Side-chain swaps in an antibody against a PqqD family protein

This site asks an antibody to cover exposed hydrophobic side chains, satisfy backbone hydrogen bonds and accommodate scattered acidic residues, all at once. It belongs to a PqqD family protein from an Oscillospiraceae bacterium.

Target: MRRKHMKRNENYILRQVADEYILVPLTSDFDFNGIIALNEVGKEIYDLLPQVASQEELIERLYATFDAPREEITADAEGFLAALREEKILLD

Starting Fv: VH: EVQLVESGGGLVQPGGSLRLSCAASGFTVSDRIIHWVRQAPGKGLEWVASILPALDKTSYADSVKGRFTISADTSKNTAYLQMNSLRAEDTAVYYCARGGSVSDHSWLPMIPFAYWGQGTLVTVSS VL: DIQMTQSPSSLSASVGDRVTITCRASQSSRYRLAWYQQKPGKAPKLLIYSATTLQSGVPSRFSGSRSGTDFTLTISSLQPEDFATYYCQQADSGSNALTFGQGTKVEIK

Computed backbone of the complex, before any changes:
């Protein structure tokens, strides 16, 4: 396979806290205000990022997995990816 | 039910020390960001300090750096604010607060002050 | 440093009025902005987070909006229980600073 996958910043880890997840930096310059909380759906989106080549492929995978309108899946994924890029967690 | 209960406020002389406690129930204190926010009499709200106990990460407002220390004791499910070298301008009601939950959202930027305690009054006066 | 300028500092309004409170950030910044209500002698209560999202259990007469660096809290029909002081608060990504506006006291006649 010669496709380029979406790339996550390796200096962030996903950590489970109670019944939720948080994305936290591993760097010495810890950024409290940059923390993003995820539920189980958000965790699945995050786990899929290195397995897909594009946002369109991500949305197709999510639509195949969740019983939700495509428009809702698209808006949620677009918002999440925008936030991840802003925080430099998603690198593209 | 999430609850936060502050204690340890009182009258202290300038230069003195005081330790505030924030007893948590309905959640495990190590799993959340805990904050201290203060309000001087008749004044607005001022953030003081934050801790994420699970990662042992802390952050302080410039006005308290070097004098105050935030900490947590998971065995007692309690966060603390150790206040040293107290000044008259530290007179305030001190609240502890907890960050929010993602709940029904797939993702959410952290909400810094979703739950609040009742506050404890600290008066610094000679 | 990002500064928050909240206006007005106080206002008086009648039950049923539409009330608008504005919070302005200093120049060009992204904000995770929240609005809080505080009644005398009580702790603050979160109303709105992420500029526009209503916290669970908050009445729908409260709403938030954003236009550039201007953020607005609106109470569509003021109720007697809405007598309080309101604060905006921002958290800027890439900074650990949490900054409150100066507050707006709402008095009901």
């Amino acid at each position: 396979m010669r496709r380029k996958h979406m790339k996550r910043n390796e200096n962030y880890i996903l950590r489970q806290v109670a019944d939720e997840y948080i994305l936290v930096p591993l760097t010495s310059d810890f950024d409290f205000n940059g923390i993003i909380a995820l539920n189980e759906v958000g965790k699945e989106i995050y786990d899929l990022l290195p397995q897909v080549a594009s946002q369109e492929e991500l949305i197709e995978r999510l639509y195949a997995t969740f019983d939700a309108p495509r428009e809702e899946i698209t808006a949620d994924a677009e918002g999440f990816l925008a936030a991840l890029r802003e925080e430099k967690i998603l690198l593209d | 039910e999430v609850q936060l209960v502050e204690s340890g406020g009182g009258l202290v002389q300038p230069g003195g020390s005081l330790r505030l406690s924030c007893a948590a129930s309905g959640f495990t204190v190590s799993d959340r960001i805990i904050h201290w926010v203060r309000q001087a009499p008749g004044k607005g709200l001022e953030w003081v300090a934050s801790i994420l106990p699970a990662l042992d990460k802390t952050s302080y407002a410039d006005s308290v750096k070097g004098r105050f220390t935030i900490s947590a004791d998971t065995s007692k499910n309690t966060a603390y604010l150790q206040m040293n070298s107290l000044r008259a301008e530290d007179t305030a009601v001190y609240y502890c607060a907890r960050g929010g939950s993602v709940s029904d959202h797939s993702w959410l930027p952290m909400i810094p002050f979703a739950y609040w305690g009742q506050g404890t009054l600290v008066t610094v006066s000679s | 440093d990002i500064q928050m300028t909240q206006s007005p500092s106080s206002l008086s309004a009648s039950v049923g009025d539409r009330v608008t409170i504005t919070c302005r950030a200093s120049q060009s910044s992204r904000y995770r902005l929240a609005w809080y209500q505080q009644k005398p002698g009580k702790a603050p209560k979160l109303l709105i987070y992420s500029a526009t999202t209503l916290q669970s259990g908050v009445p729908s007469r409260f709403s938030g909006s954003r236009s550039g660096t201007d953020f607005t809290l609106t109470i569509s029909s003021l109720q007697p229980e809405d007598f309080a002081t309101y604060y905006c608060q921002q958290a800027d990504s890439g900074s650990n600073a949490l900054t409150f506006g100066q507050g707006t006291k709402v008095e009901i006649k």

Nothing was measured in a lab; every structure and outcome was computed. Numbering is sequential along each chain. Antibody residues are marked heavy or light, and unmarked residues are the target's.

The first trial was heavy T58D/light S93D, at residues that grazed F32 and D31, respectively. The starting design was by far the better predicted binder. The variant could not be placed reliably, though an aspartate beside D31 may have been repelled.

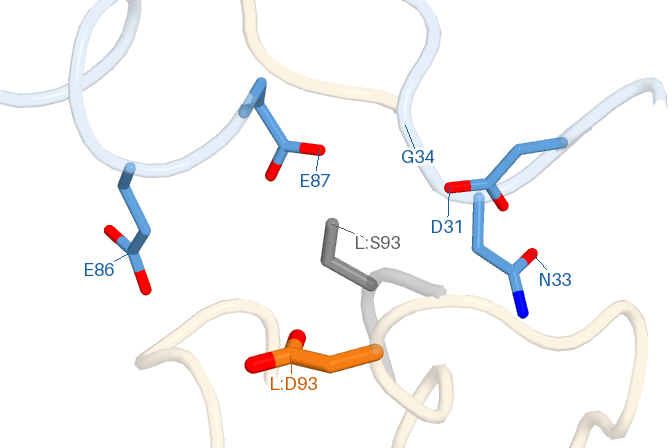
Light S93D on the earlier pose near D31 and N33, with the old side chain gray, the new orange and the target blue. The close-ups each come from a single predicted structure, whose polar contacts are dashed; the text counts only contacts that most of the models share.

Next came heavy T58S/S101R, replacing that same threonine and a serine hydrogen-bonded to E20. The predicted outcome was a steep decline. No dependable structure emerged to explain why arginine, plausible beside a glutamate, fared so badly in this pair.

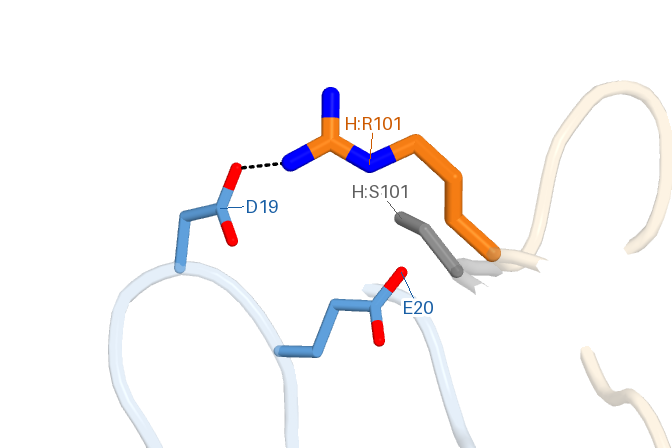
Heavy S101R near D19 and E20.

Heavy K57T/S101G shortened a lysine lying against F30 and F32 and removed the hydroxyl bonded to E20. Binding was expected to fall sharply. The pose was uncertain, perhaps because two loops lost support together.

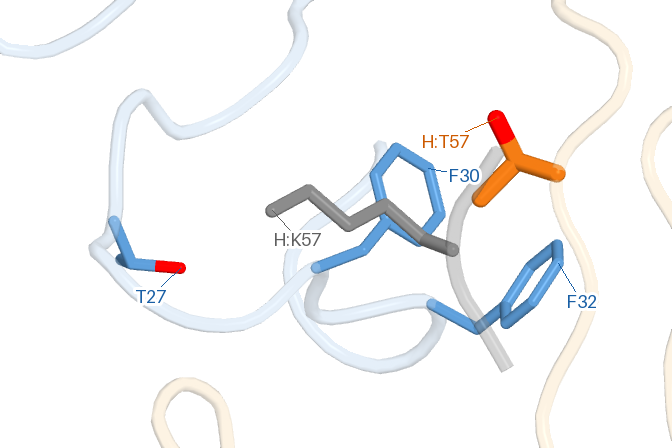
Heavy K57T near T27, F30 and F32.

In heavy H105Q/W107N, the histidine had a backbone hydrogen bond to N39, and the tryptophan covered I36, G79, F80 and A83. Per the model, the swaps probably lowered affinity. Glutamine only brushed the target, asparagine found no lasting partner, and neighboring backbone bonds to N39 and I35 disappeared. Heavy L108 took over part of the hydrophobic patch, apparently a poor substitute for the indole.

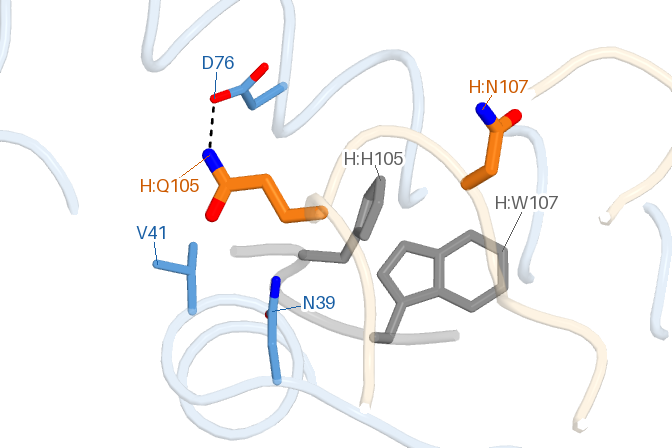
Heavy H105Q/W107N near N39, V41 and D76, with the old binder laid onto the new pose.

Heavy R32W/L55N replaced the salt-bridge partner of E20 and a leucine touching R15, V24 and F30. Modelled engagement was greatly reduced, with no trustworthy pose. Losing the charge pair, the hydrophobic cover or both could account for that.

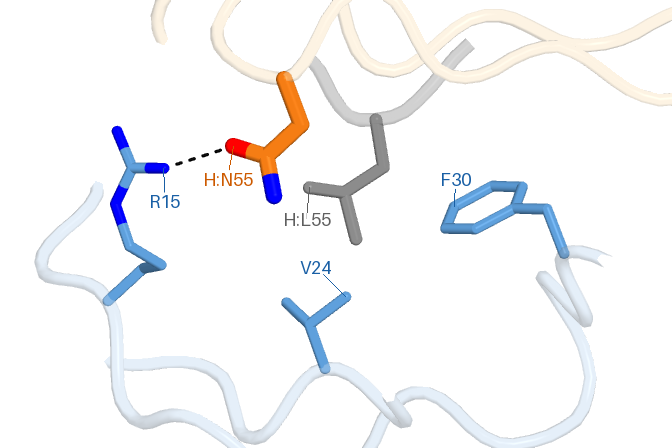
Heavy L55N near R15, V24 and F30.

Light N96L/L98V altered CDR-L3, where the asparagine hydrogen-bonded to the backbone of F30 and F32 and the leucine rested on N33. The variant fell far below the running best in the prediction, and its placement was unresolved. A leucine side chain cannot make those hydrogen bonds, which probably contributed.

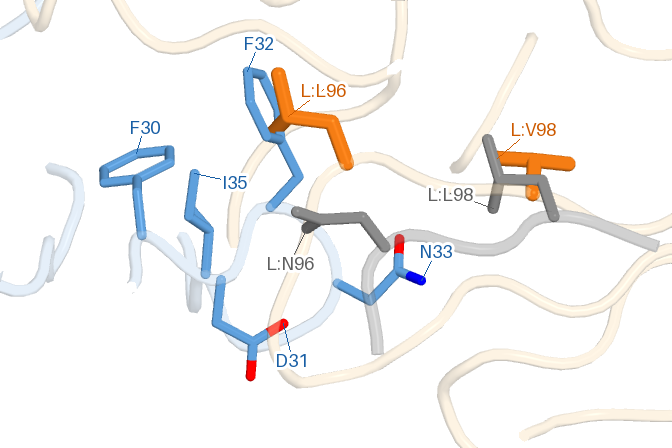
Light N96L/L98V on the earlier pose near F30, F32 and N33.

Heavy L52Y/H105V changed a CDR-H2 leucine touching F32 and the CDR-H3 histidine bonded to N39. Of the two designs, the variant was the better predicted binder, and it became the running best. Tyrosine reached I22 and I35 as well as F32, while valine kept the backbone bond. Elsewhere, heavy R32 gained a salt bridge to D19, and a few contacts lapsed, including the bond from heavy S106 to D76. The ring's wider hydrophobic coverage was a likely benefit, though neither swap was tested alone.

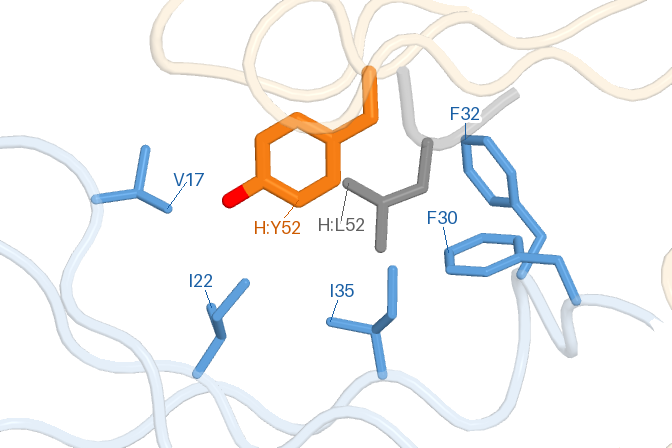
Heavy L52Y near I22, F32 and I35.

Heavy L55R/light Y31F replaced a leucine now against I22 and F30 and a tyrosine against A83 and E86. The result was a large decline in computed binding. Without a reliable pose, I suspected the charge placed on a hydrophobic patch, but could not exclude the missing hydroxyl.

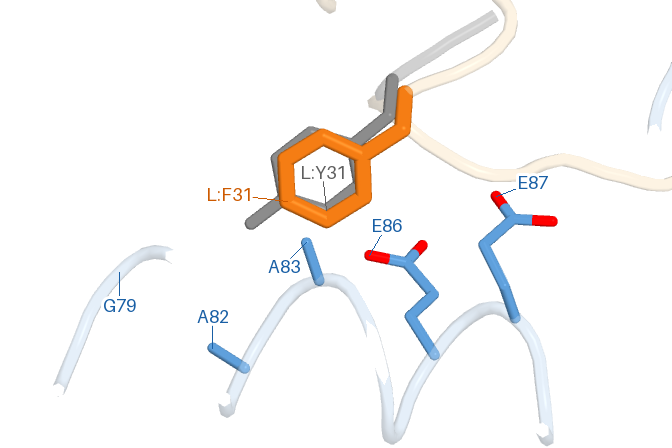
Light Y31F near A83, E86 and E87.

In heavy L108A/light S93T, the leucine paired its backbone with that of A37, and the serine skimmed D31, N33 and G34. Predicted binding stayed about flat, so neither swap was kept. Alanine preserved the pairing and threonine settled against N33, suggesting that heavy position 108 worked mainly through its backbone.

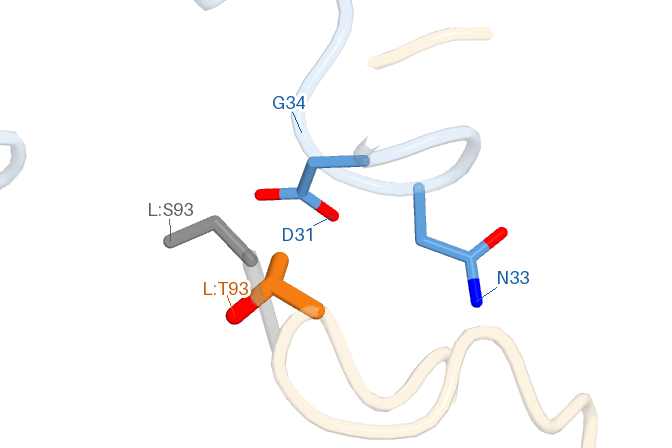
Light S93T near D31, N33 and G34.

Heavy S103Q/light Y31K changed a serine with no stable contact and the tyrosine on A83 and E86. According to the model, this probably weakened affinity. Glutamine stayed unengaged, while lysine held E86 but lost A83, and light S29 lost its hydrogen bond to E87. A new salt bridge from light R30 to E87 apparently did not compensate.

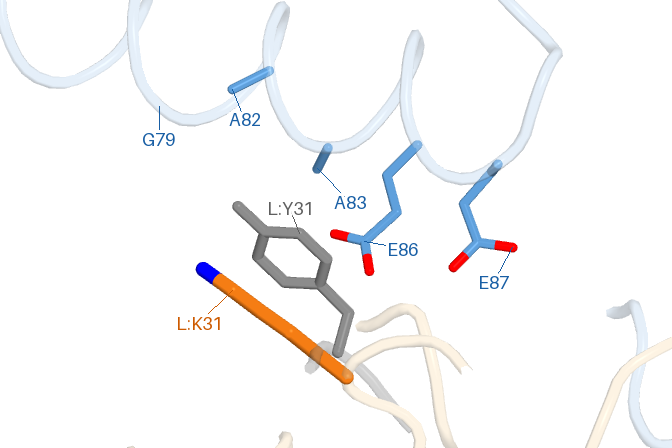
Light Y31K near A83, E86 and E87.

Heavy S101D/S106L replaced two CDR-H3 serines, the first now only grazing E20, the second paired with the backbone of N39. Predicted engagement improved, and both swaps were carried forward. Leucine kept the pairing and added contacts with V41, G42, I45, D76 and F80, while aspartate had no steady partner. Filling that largely hydrophobic space between helices was the likeliest explanation, although the swaps were not separated.

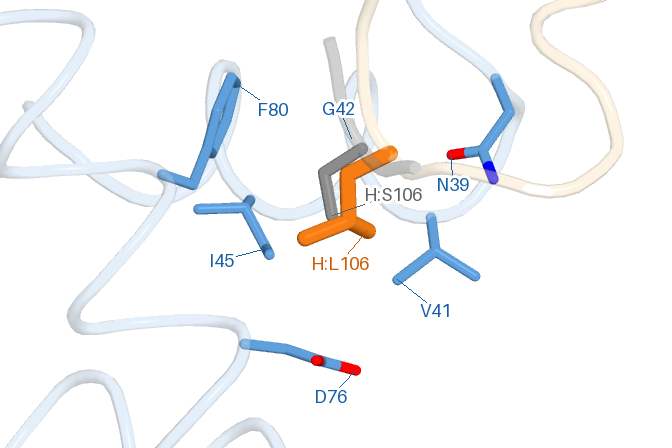
Heavy S106L near V41, G42, I45, D76 and F80.

Heavy S50T/V102Y enlarged a serine on F32 and a valine nestled among E20, A37, L38 and N39. The variant was predicted to underperform the running best. Threonine still met F32, but tyrosine merely brushed N39, as though its ring could not fit the valine's niche.

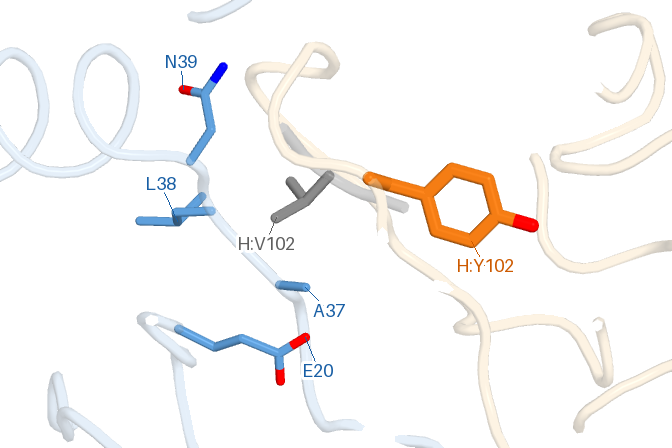
Heavy V102Y near E20, A37, L38 and N39.

Heavy V102N/light L98M changed the same valine and the leucine on N33. Of the two designs, the running best was the better predicted binder. Asparagine retained only A37 and N39, and methionine scarcely reached N33, so looser packing at either position may have been responsible.

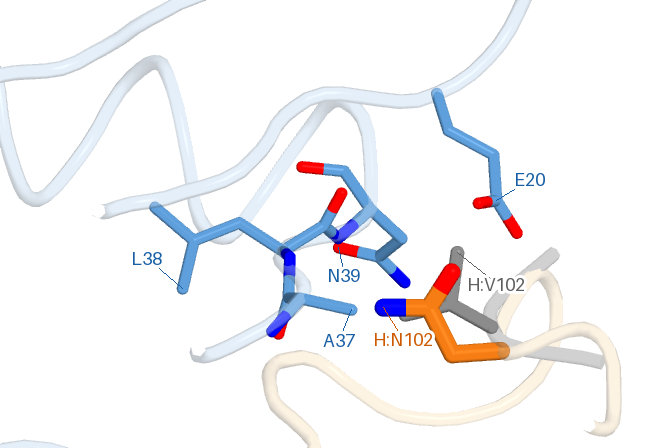
Heavy V102N near E20, A37, L38 and N39.

Heavy Y52P/L108E removed the ring spanning I22, F32 and I35 and put a charge on the residue paired with A37. Computed binding declined steeply, leaving no credible pose. Proline may have distorted CDR-H2, and a position that accepted alanine might still reject a carboxylate.

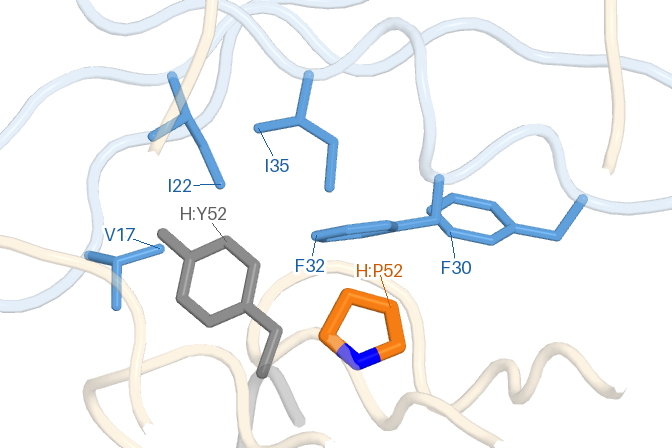
Heavy Y52P near I22, F32 and I35.

In heavy V105Y/P109R, the valine had its backbone bond to N39 and the proline lightly touched I35 and I36. With these swaps, binding was expected to go down. Tyrosine kept the bond, and arginine reached A83 and formed a salt bridge with E86. However, heavy W107 lost I36 and heavy M110 lost F32 and N33, suggesting that the proline had helped shape the loop.

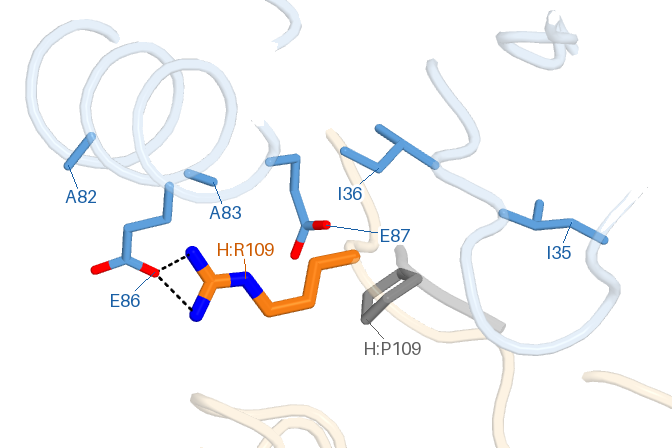
Heavy P109R near I35, I36, A83 and E86.

Heavy R32H/light S29N replaced the arginine bridging to E20 and a serine that touched E86 and hydrogen-bonded to E87. The model indicated that affinity probably dropped. Neither new residue held a contact, and heavy M110 lost its backbone bond to I35. Both original side chains plausibly helped anchor the antibody to the target's glutamates.

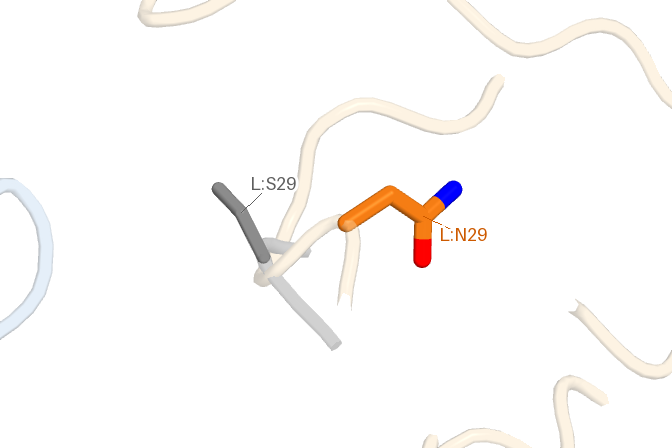
Light S29N, with the old binder laid onto the new pose and no target residue close enough to draw.

Heavy V102P/light L98F again changed the valine among E20, A37, L38 and N39 and the leucine on N33. Modelled engagement was much reduced against the running best. Proline kept only E20 and A37, and phenylalanine left N33 to graze F32. A constrained backbone, an oversized ring or both may have spoiled the fit.

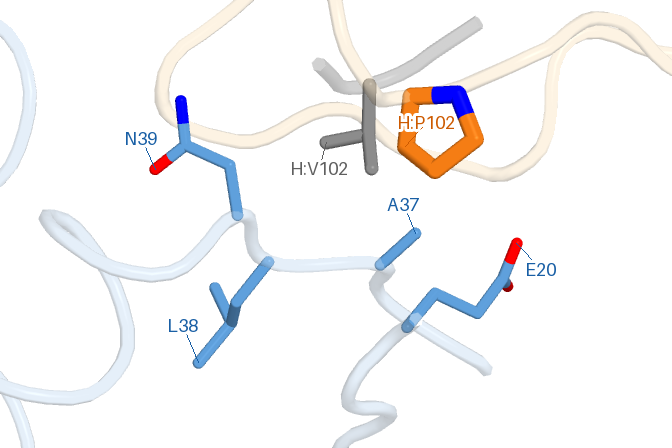
Heavy V102P near E20, A37, L38 and N39.

The best design overall carried heavy L52Y/S101D/H105V/S106L. It had a confidently modelled interface and was predicted to bind far better than the start.

Final Fv: VH: EVQLVESGGGLVQPGGSLRLSCAASGFTVSDRIIHWVRQAPGKGLEWVASIYPALDKTSYADSVKGRFTISADTSKNTAYLQMNSLRAEDTAVYYCARGGDVSDVLWLPMIPFAYWGQGTLVTVSS VL: DIQMTQSPSSLSASVGDRVTITCRASQSSRYRLAWYQQKPGKAPKLLIYSATTLQSGVPSRFSGSRSGTDFTLTISSLQPEDFATYYCQQADSGSNALTFGQGTKVEIK

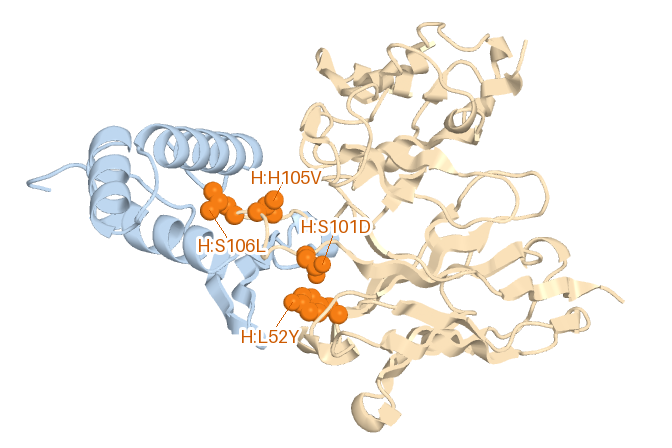
The final complex, target pale blue and antibody pale orange, with heavy L52Y/S101D/H105V/S106L as orange spheres.

Against this target, the predictions favored a CDR-H3 whose backbone paired with N39, A37 and I35 through heavy positions 106, 108 and 110. Around that pairing they favored fitted hydrophobic side chains: compact valine at heavy 102, leucine at heavy 106 between the helices, and tryptophan at heavy 107 over I36, F80 and A83. The patch around F30 and F32 suited an aromatic at heavy 52, supported by heavy L55 and heavy K57, with light L98 on neighboring N33. Polar anchors completed the interface: heavy R32 to E20, light S29 and light R32 to E87, and light N96 to the backbone of F30 and F32.

Because the swaps came in pairs, these individual preferences remained inferences. The predictions argued against polar or charged replacements on the hydrophobic patches, a bulky, polar or proline residue at heavy 102, removing the polar anchors, and gaining a salt bridge at the expense of existing packing.